Interviewer: The target is a Peptidase M23 domain-containing protein from an Acidobacteriota bacterium: MARIFPLKVKVDSYKSNYSCRFGAPRNDGRKHGGVDLAANVGADVFAVGDGVVVEAAGGFDKYGTSVIVPPMKRVGDFVEMGELIAKVGKQPGGTQLHLEMYDGTESGQFLQPGNLPYKRRGNIVDPTPFMDSWQPK

The starting antibody Fv, numbered sequentially along each chain, is: VH: EVQLVESGGGLVQPGGSLRLSCAASGYTFSDLVINWVRQAPGKGLEWVGWIEAGDGDTTYAADFKRRFTFSLDTSKSTAYLQMNSLRAEDTAVYYCAKLYSSDYSPIPYFDVWGQGTLVTVSS VL: DIQMTQSPSSLSASVGDRVTITCSASQDISENVNWYQQKPGKAPKVLIYFADYLESGVPSRFSGSGSGTDFTLTISSLQPEDFATYYCQQSYDLPFTFGQGTKVEIK

The predicted pose of the binder on its target:
């Protein structure tokens, strides 16, 4: 099953910058539920694999970072691996792509405020090995 | 609004032990990441480590890992620093400090500090 | 460990002077530098985070700049309450480390 890295630049931030790592502590007593990929505002975001859009980004609200999704993808749209699906949006304090990954077939809201340590659905996984595997040399 | 108050500093002989307290108020205690930072007289600041009050997870700078232990009493909204096998070079003002780490930016910094408590290790 | 080296170790200045303090990191740390002010007998207080963002309530005469390995704190017009020691601090990786400090004194 082929996958690609979602940005066209080499990114080390999810390992080298402690606060960008999966599991780094946050203000609200939780741990970081994904990885942060340092990128400039407006950087292209590509689909990591074939899939179906199940939610379109509406701004900075659910996952602690924002991706401005241009009106090029809607819920139900098919995407192919490598397809341009979004651009990195502006946010306070810096710009980055926040990426979370979930395994299995669980459904429902990603945000689960009572579900420590990530305050996310229980099938959340560490994206780091996948980022390492997908990133081109 | 958020306040941190250290206590428990004093004079102790080399090889001795001392427990410092960091009492927190004005914030939900379980949301805090409480750091310990020390400053030897006339010297700079040195990070000792932190404890995450939500689950008790601890992280120590390598030099302190064997002799210093963090703990919590959630009923008192208080973090502790247990120092053992104290040496003259451990003489310092010890601060506790709140970590600020926002979902909007992965830029942690120490936004609230206590007043510090002095530990003197001397024969 | 990431070393943070401040320059100068101390300086003397007059009220109204422009003051510049530099901090160098032993590796690329992006913009992950914070600056603290410490007055005698007091705890440090954050002035600047993420290289150039001003903490709420800090006067606009304070500013920060830099990226990568070289960072600068500037006080555009020094005031009497600004005589203090200033520390840079990297928050890029553990252990968090501070510069040795720069003492700003009355000339």
């Amino acid at each position: 099953m082929a996958r690609i890295f979602p940005l066209k630049v080499k990114v080390d931030s999810y390992k080298s910058n402690y606060s960008c790592r999966f599991g780094a502590p946050r203000n609200d007593g939780r741990k970081h539920g994904g990885v942060d990929l340092a990128a400039n505002v407006g950087a292209d975001v590509f689909a990591v694999g074939d899939g179906v859009v199940v939610e379109a980004a509406g701004g900075f609200d659910k996952y602690g970072t924002s991706v401005i999704v241009p009106p090029m993808k809607r819920v139900g749209d098919f995407v192919e691996m490598g397809e341009l699906i979004a651009k990195v949006g502006k946010q306070p304090g810096g710009t980055q792509l926040h990426l979370e990954m979930y395994d299995g077939t669980e459904s429902g809201q990603f945000l689960q405020p009572g579900n420590l340590p990530y305050k996310r659905r229980g099938n959340i996984v560490d994206p780091t090995p996948f980022m390492d595997s997908w990133q081109p040399k | 609004e958020v306040q941190l108050v250290e206590s428990g500093g004093g004079l102790v002989q080399p090889g001795g032990s001392l427990r410092l307290s960091c009492a927190a108020s004005g914030y939900t205690f379980s949301d805090l990441v409480i750091n310990w930072v020390r400053q030897a007289p006339g010297k700079g600041l040195e990070w000792v480590g932190w404890i995450e009050a939500g689950d008790g997870d601890t992280t120590y700078a390598a030099d302190f890992k064997r002799r210093f232990t963090f703990s919590l009493d959630t009923s008192k909204s208080t973090a502790y620093l247990q120092m053992n096998s104290l040496r003259a070079e451990d003489t310092a003002v010890y601060y506790c400090a709140k970590l600020y780490s926002s979902d909007y930016s992965p830029i942690p910094y120490f936004d609230v500090w206590g007043q510090g408590t002095l530990v003197t290790v001397s024969s | 460990d990431i070393q943070m080296t401040q320059s100068p170790s101390s300086l003397s200045a007059s009220v109204g002077d422009r003051v510049t303090i530099t901090c160098s990191a032993s590796q690329d740390i992006s913009e992950n530098v914070n600056w603290y002010q410490q007055k005698p007998g007091k705890a440090p207080k954050v002035l600047i985070y993420f290289a150039d963002y001003l903490e709420s309530g800090v006067p606009s005469r304070f500013s920060g700049s830099g990226s990568g390995t070289d960072f600068t704190l500037t006080i555009s017009s020094l005031q009497p309450e600004d005589f203090a020691t200033y520390y840079c601090q990297q928050s890029y990786d553990l252990p968090f480390t501070f510069g040795q400090g720069t003492k700003v004194e009355i000339k």

Designer: All structures and binding effects here are computed, not measured.

Interviewer: What would you expect VH S105G to do to binding?

Designer: Probably weaken it greatly. S105 only grazes target P92 and G93, yet the mutant has no reliable predicted pose. That contact hardly explains the loss; perhaps glycine makes CDR-H3 too flexible. We keep serine.

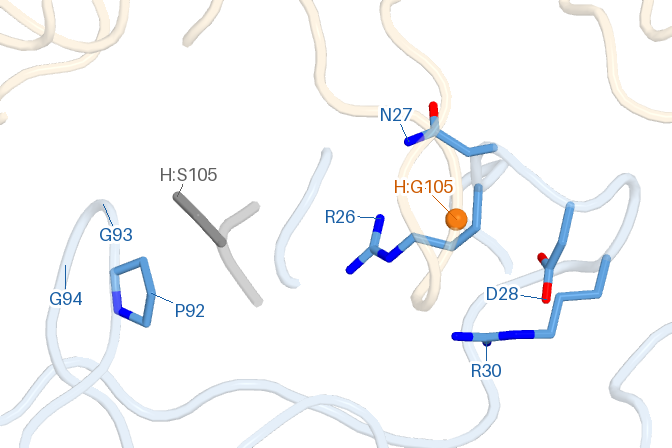
VH S105G overlaid on the earlier pose near target P92 and G93, with the old side chain gray, the new orange and target residues blue. Only one of the repeated predictions is pictured each time, with dashes for its possible hydrogen bonds; a bond that most other predictions lack is treated as absent in the text.

Interviewer: Does VL F50E bind less well than the template?

Designer: No, it is predicted to bind better. In CDR-L2, phenylalanine rests against target G93 and G94; glutamate touches G93 and hydrogen-bonds to its backbone, which glycine leaves accessible. That may outweigh lost contacts from VH S101, Y104 and P106. This becomes the template.

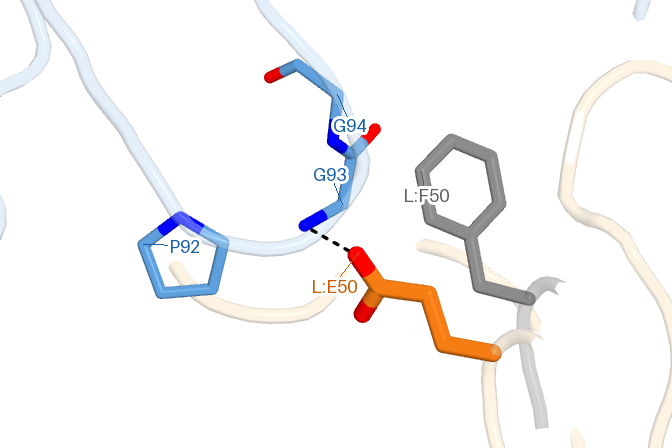
VL F50E beside target P92, G93 and G94.

Interviewer: Good or bad for binding: VH P108M?

Designer: Good, by prediction. This CDR-H3 proline touches only target S19, while the longer, flexible methionine also reaches Y18 and P25, plausibly covering more nonpolar surface. Nearby, VH S101 trades its hydrogen bond to target R26 for one to the P25 backbone, and VL E50 loses its packing. We carry M108 forward.

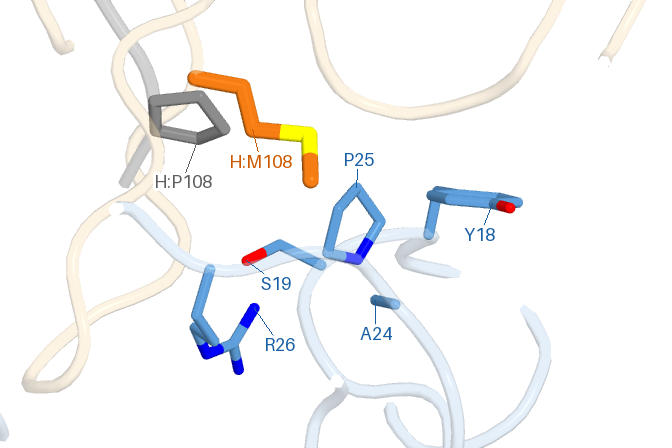
VH P108M with target Y18, S19 and P25.

Interviewer: What do you expect from VH P106R?

Designer: Probably little change. Proline lies against target C20. Arginine keeps that contact, reaches N17 and G94, and hydrogen-bonds to Q96 and the T95 backbone. However, VH S105 loses a bond to target G93, and immobilizing a long side chain may offset the gains. The template stays.

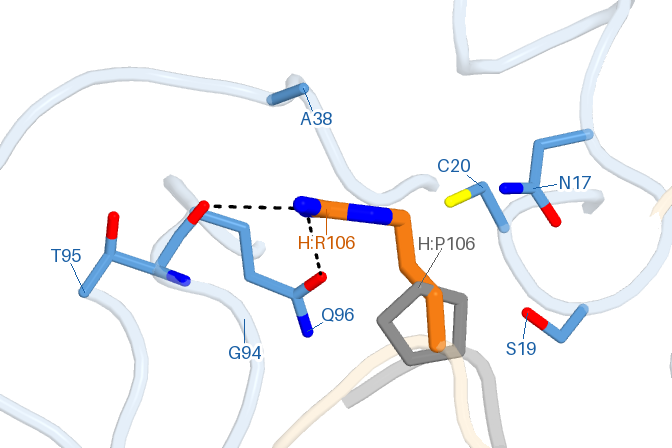
VH P106R among target N17, C20, T95 and Q96.

Interviewer: Does the mutant with VH E52G and VH S101D bind less well?

Designer: Yes, far less well in the model, with no dependable pose. In the template, E52 of CDR-H2 touches target P25 and forms a salt bridge with K31, while S101 lies along P25 to N27. Glycine removes a charge and aspartate adds one elsewhere; either could be responsible. Neither is kept.

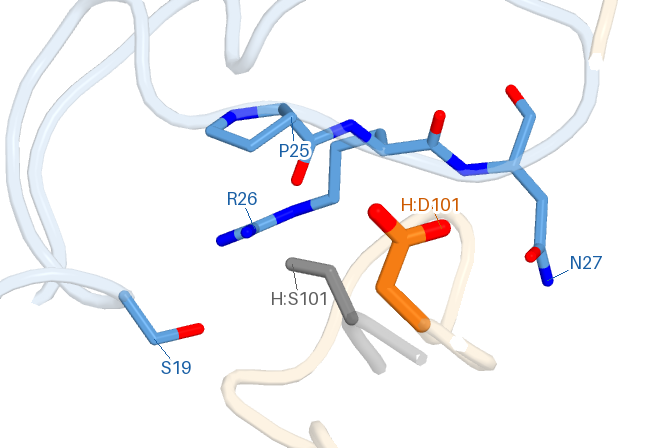
VH S101D, one of the paired replacements, near target P25, R26 and N27.

Interviewer: Is VH S101A good or bad?

Designer: Neither, as computed. Alanine loses serine's hydrogen bond to the target P25 backbone but still touches R26 and bonds to N27 through its own backbone. VH Y104 also picks up target Y63. The hydroxyl seems dispensable, though we retain serine.

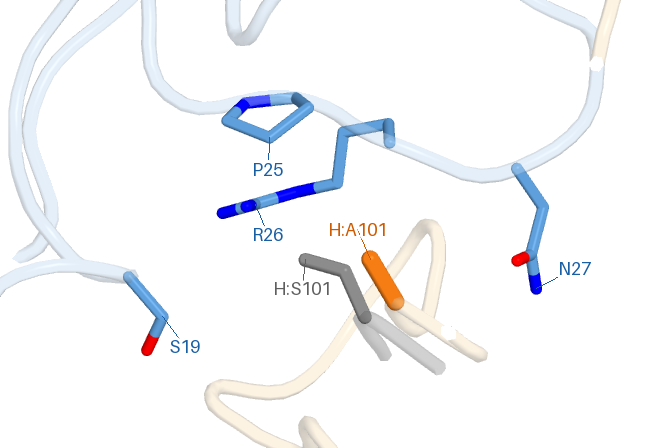
VH S101A beside target P25, R26 and N27.

Interviewer: What should VH P106R together with VL E50F do?

Designer: Probably strengthen binding. E50 has no persistent contact by now, and the restored phenylalanine covers target G93 and G94. Arginine keeps proline's C20 contact, again bonds to T95 and Q96, and adds a backbone bond with G93. VH Y104, VH I107 and VL Y53 also gain contacts along this loop.

Arginine alone changed little, and phenylalanine earlier lost to glutamate, so the best residue at VL 50 appears to depend on CDR-H3. Both replacements enter the template.

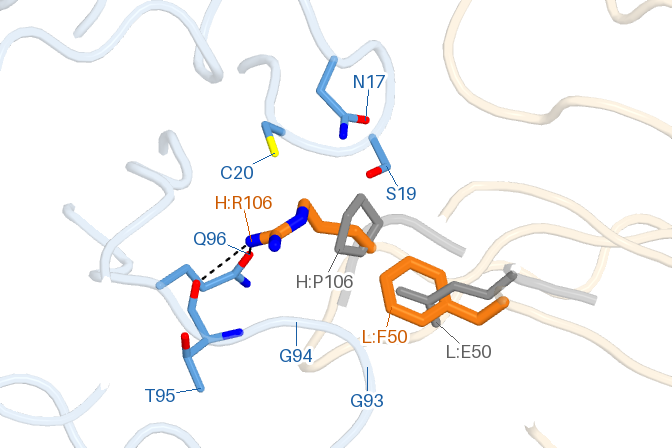
VH P106R and VL E50F around target G93, G94, T95 and Q96.

Interviewer: Does VH S101D by itself bind less well than this template?

Designer: Yes, the prediction is weaker. Aspartate keeps the backbone bonds to target N27 and gains a salt bridge with R26, but loses serine's bond to P25. VH D31, Y100 and M108 lose packing too. Since alanine is tolerated, I suspect the extra bulk or a partly buried charge. Serine stays.

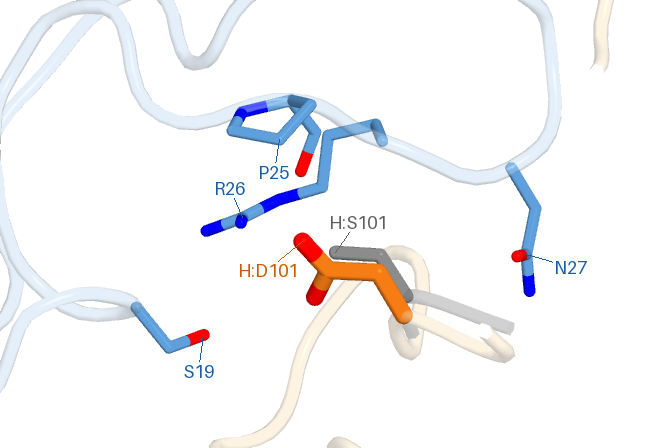
VH S101D against target P25, R26 and N27.

Interviewer: Good or bad: VL Y92E?

Designer: Neither, in the model. This CDR-L3 tyrosine touches target S16 and N17 and hydrogen-bonds to S16. Glutamate gives up S16, bonds to N17 instead and preserves the backbone bond with Y18. One polar contact seems to substitute for another, and we keep tyrosine.

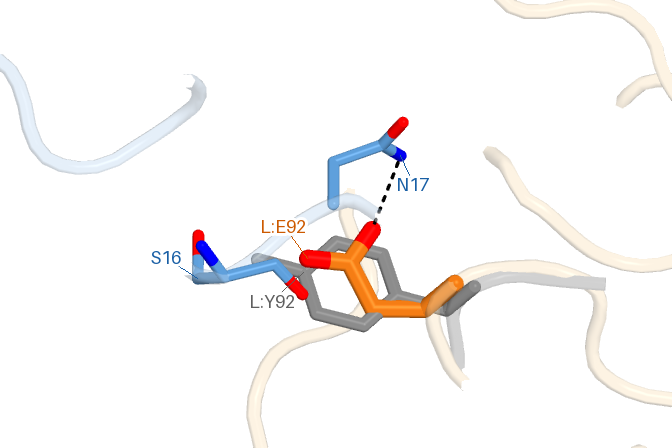
VL Y92E beside target S16 and N17.

Interviewer: What would you expect from VH D55G?

Designer: Probably next to nothing. Glycine gives up the salt bridge from this CDR-H2 position to target K31. VH E52 and D57 also pair with that lysine, which may make D55 redundant. The template is unchanged.

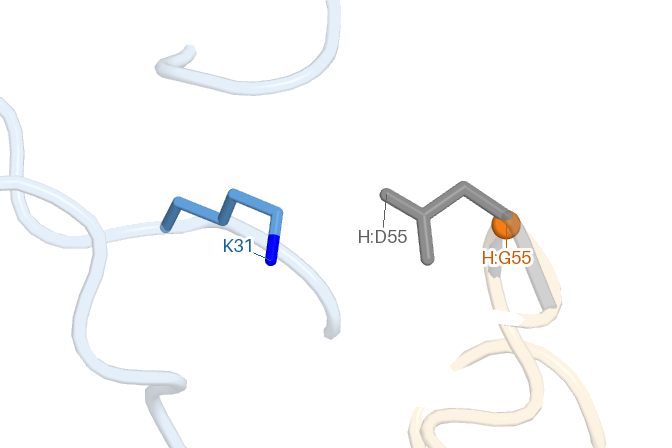
VH D55G near target K31.

Interviewer: Does VH Y27W bind less well?

Designer: No, about as well by prediction. This CDR-H1 tyrosine hydrogen-bonds to the target N27 backbone, while tryptophan finds no lasting contact. The bond apparently contributes little, perhaps because water can replace it. Tyrosine remains.

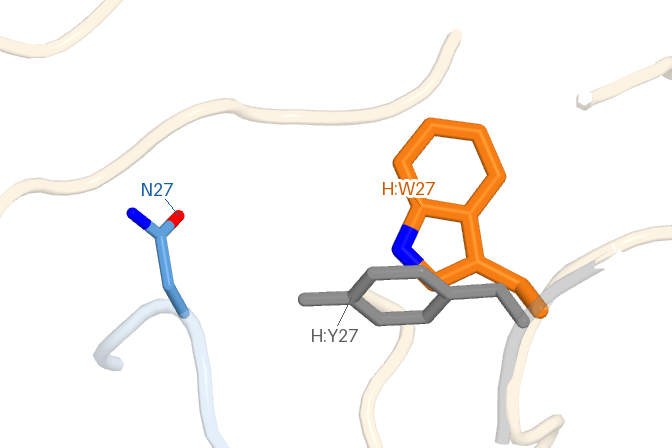
VH Y27W near target N27.

Interviewer: Good or bad: VH S105Y with VL Y92L?

Designer: Bad, as modelled. Serine touches target G93, and the larger tyrosine adds P92. Leucine retains the VL 92 packing and backbone bond but cannot hydrogen-bond to target S16. CDR-H3 contacts also rearrange: VH S102 and Y104 lose backbone bonds, while S101 and D103 gain polar contacts with target R26. Crowding at 105 or lost polarity at 92 could be the cause, so neither is singled out, and both are dropped.

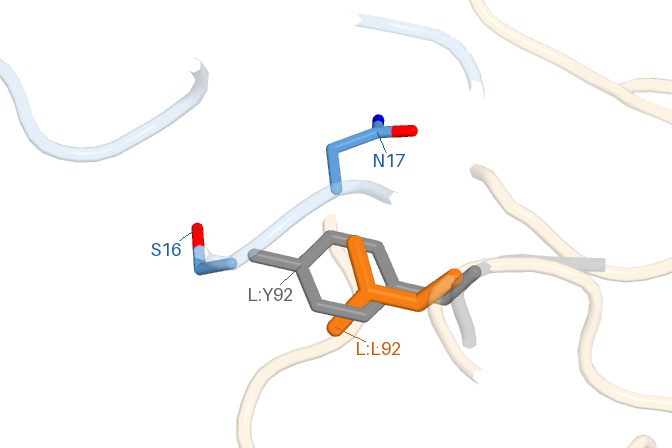
VL Y92L, one of the paired replacements, beside target S16 and N17.

Interviewer: What do you expect VH Y27G to do?

Designer: Probably very little. The bond to target N27 disappears again, and VH D31 stops touching target G29. With both tryptophan and glycine tolerated, this side chain seems peripheral. We stay with the template.

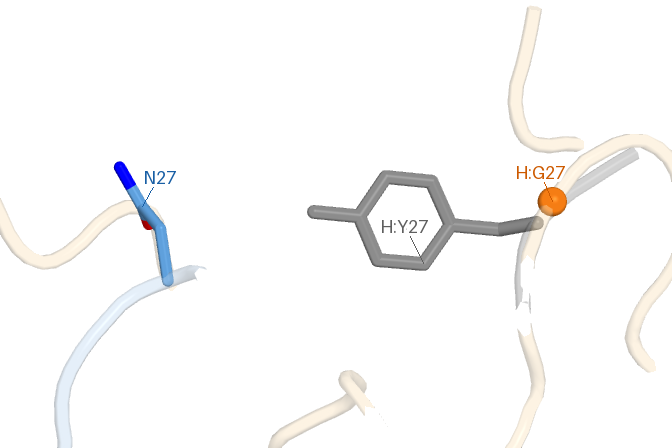
VH Y27G near target N27.

Interviewer: Does VH R106Q bind less well?

Designer: No, predicted binding is about equal. Glutamine loses arginine's contacts with target G94 and T95, keeps those with C20, G93 and Q96, and adds a hydrogen bond to N17. A neutral polar side chain apparently serves, so the charge looks unnecessary. Arginine stays.

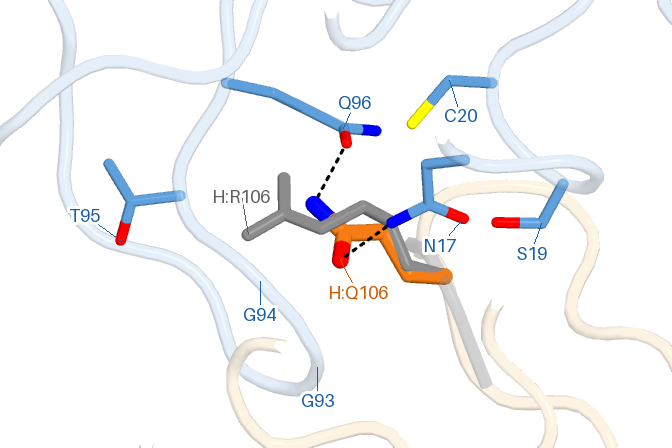
VH R106Q among target N17, C20, G93 and Q96.

Interviewer: Good or bad: VH D103S with VL F50I?

Designer: Bad, by prediction. Serine escapes aspartate's like-charge proximity to target D28, but trades the R30 salt bridge for a hydrogen bond. Branched isoleucine only brushes target G93, where the flat ring covered G93 and G94. VH Y104 and R106 also lose backbone bonds to that loop. Either replacement could account for the decline, and neither is kept.

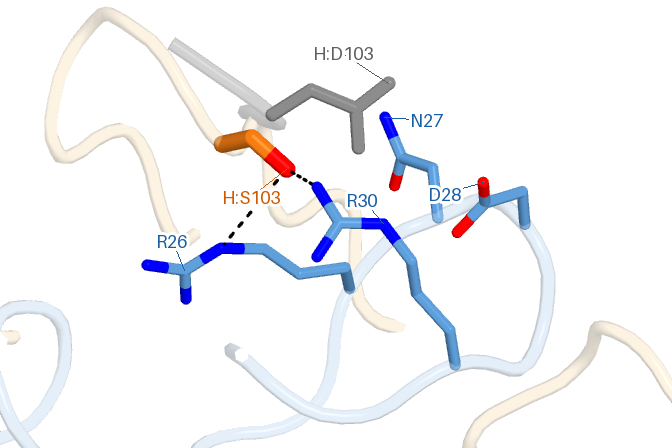
VH D103S, one of the paired replacements, near target D28 and R30.

Interviewer: Which design is best overall?

Designer: The template carrying VH P106R and P108M, with VL F50 restored. It has a confident modelled interface and is predicted to bind far better than the start: VH: EVQLVESGGGLVQPGGSLRLSCAASGYTFSDLVINWVRQAPGKGLEWVGWIEAGDGDTTYAADFKRRFTFSLDTSKSTAYLQMNSLRAEDTAVYYCAKLYSSDYSRIMYFDVWGQGTLVTVSS VL: DIQMTQSPSSLSASVGDRVTITCSASQDISENVNWYQQKPGKAPKVLIYFADYLESGVPSRFSGSGSGTDFTLTISSLQPEDFATYYCQQSYDLPFTFGQGTKVEIK

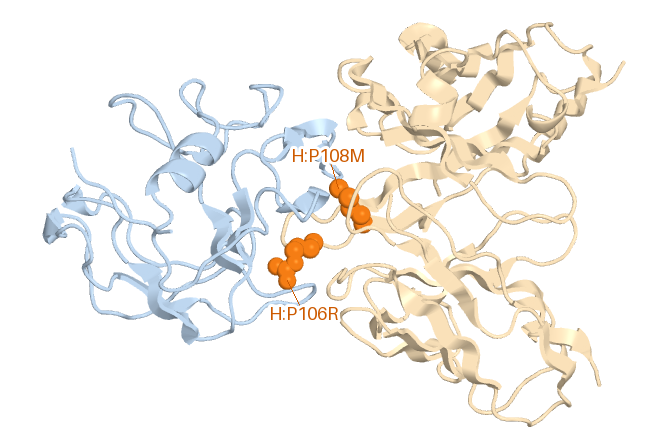
The final complex, with the target pale blue, the binder pale orange and side chains differing from the start as orange spheres.

Interviewer: What does this target want from a binder?

Designer: The predictions favor a CDR-H3 that forms backbone bonds with target R26, N27 and the Q91 to Q96 stretch. They favor a small neutral residue at VH 101, serine at 105, arginine or glutamine at 106, and methionine at 108 against target Y18 and S19. Alongside R106, phenylalanine at VL 50 suits the target's glycines.

The model also retains VH W50 against target Y18 and P25, acidic residues facing K31, R30 and R21, and a VL 92 backbone bond with Y18, where tyrosine or glutamate serves. VH 27 and 55 look forgiving. Avoid glycine at VH 105 and aspartate at 101, and treat the unfavorable pairs with caution. An added salt bridge alone does not ensure better predicted binding.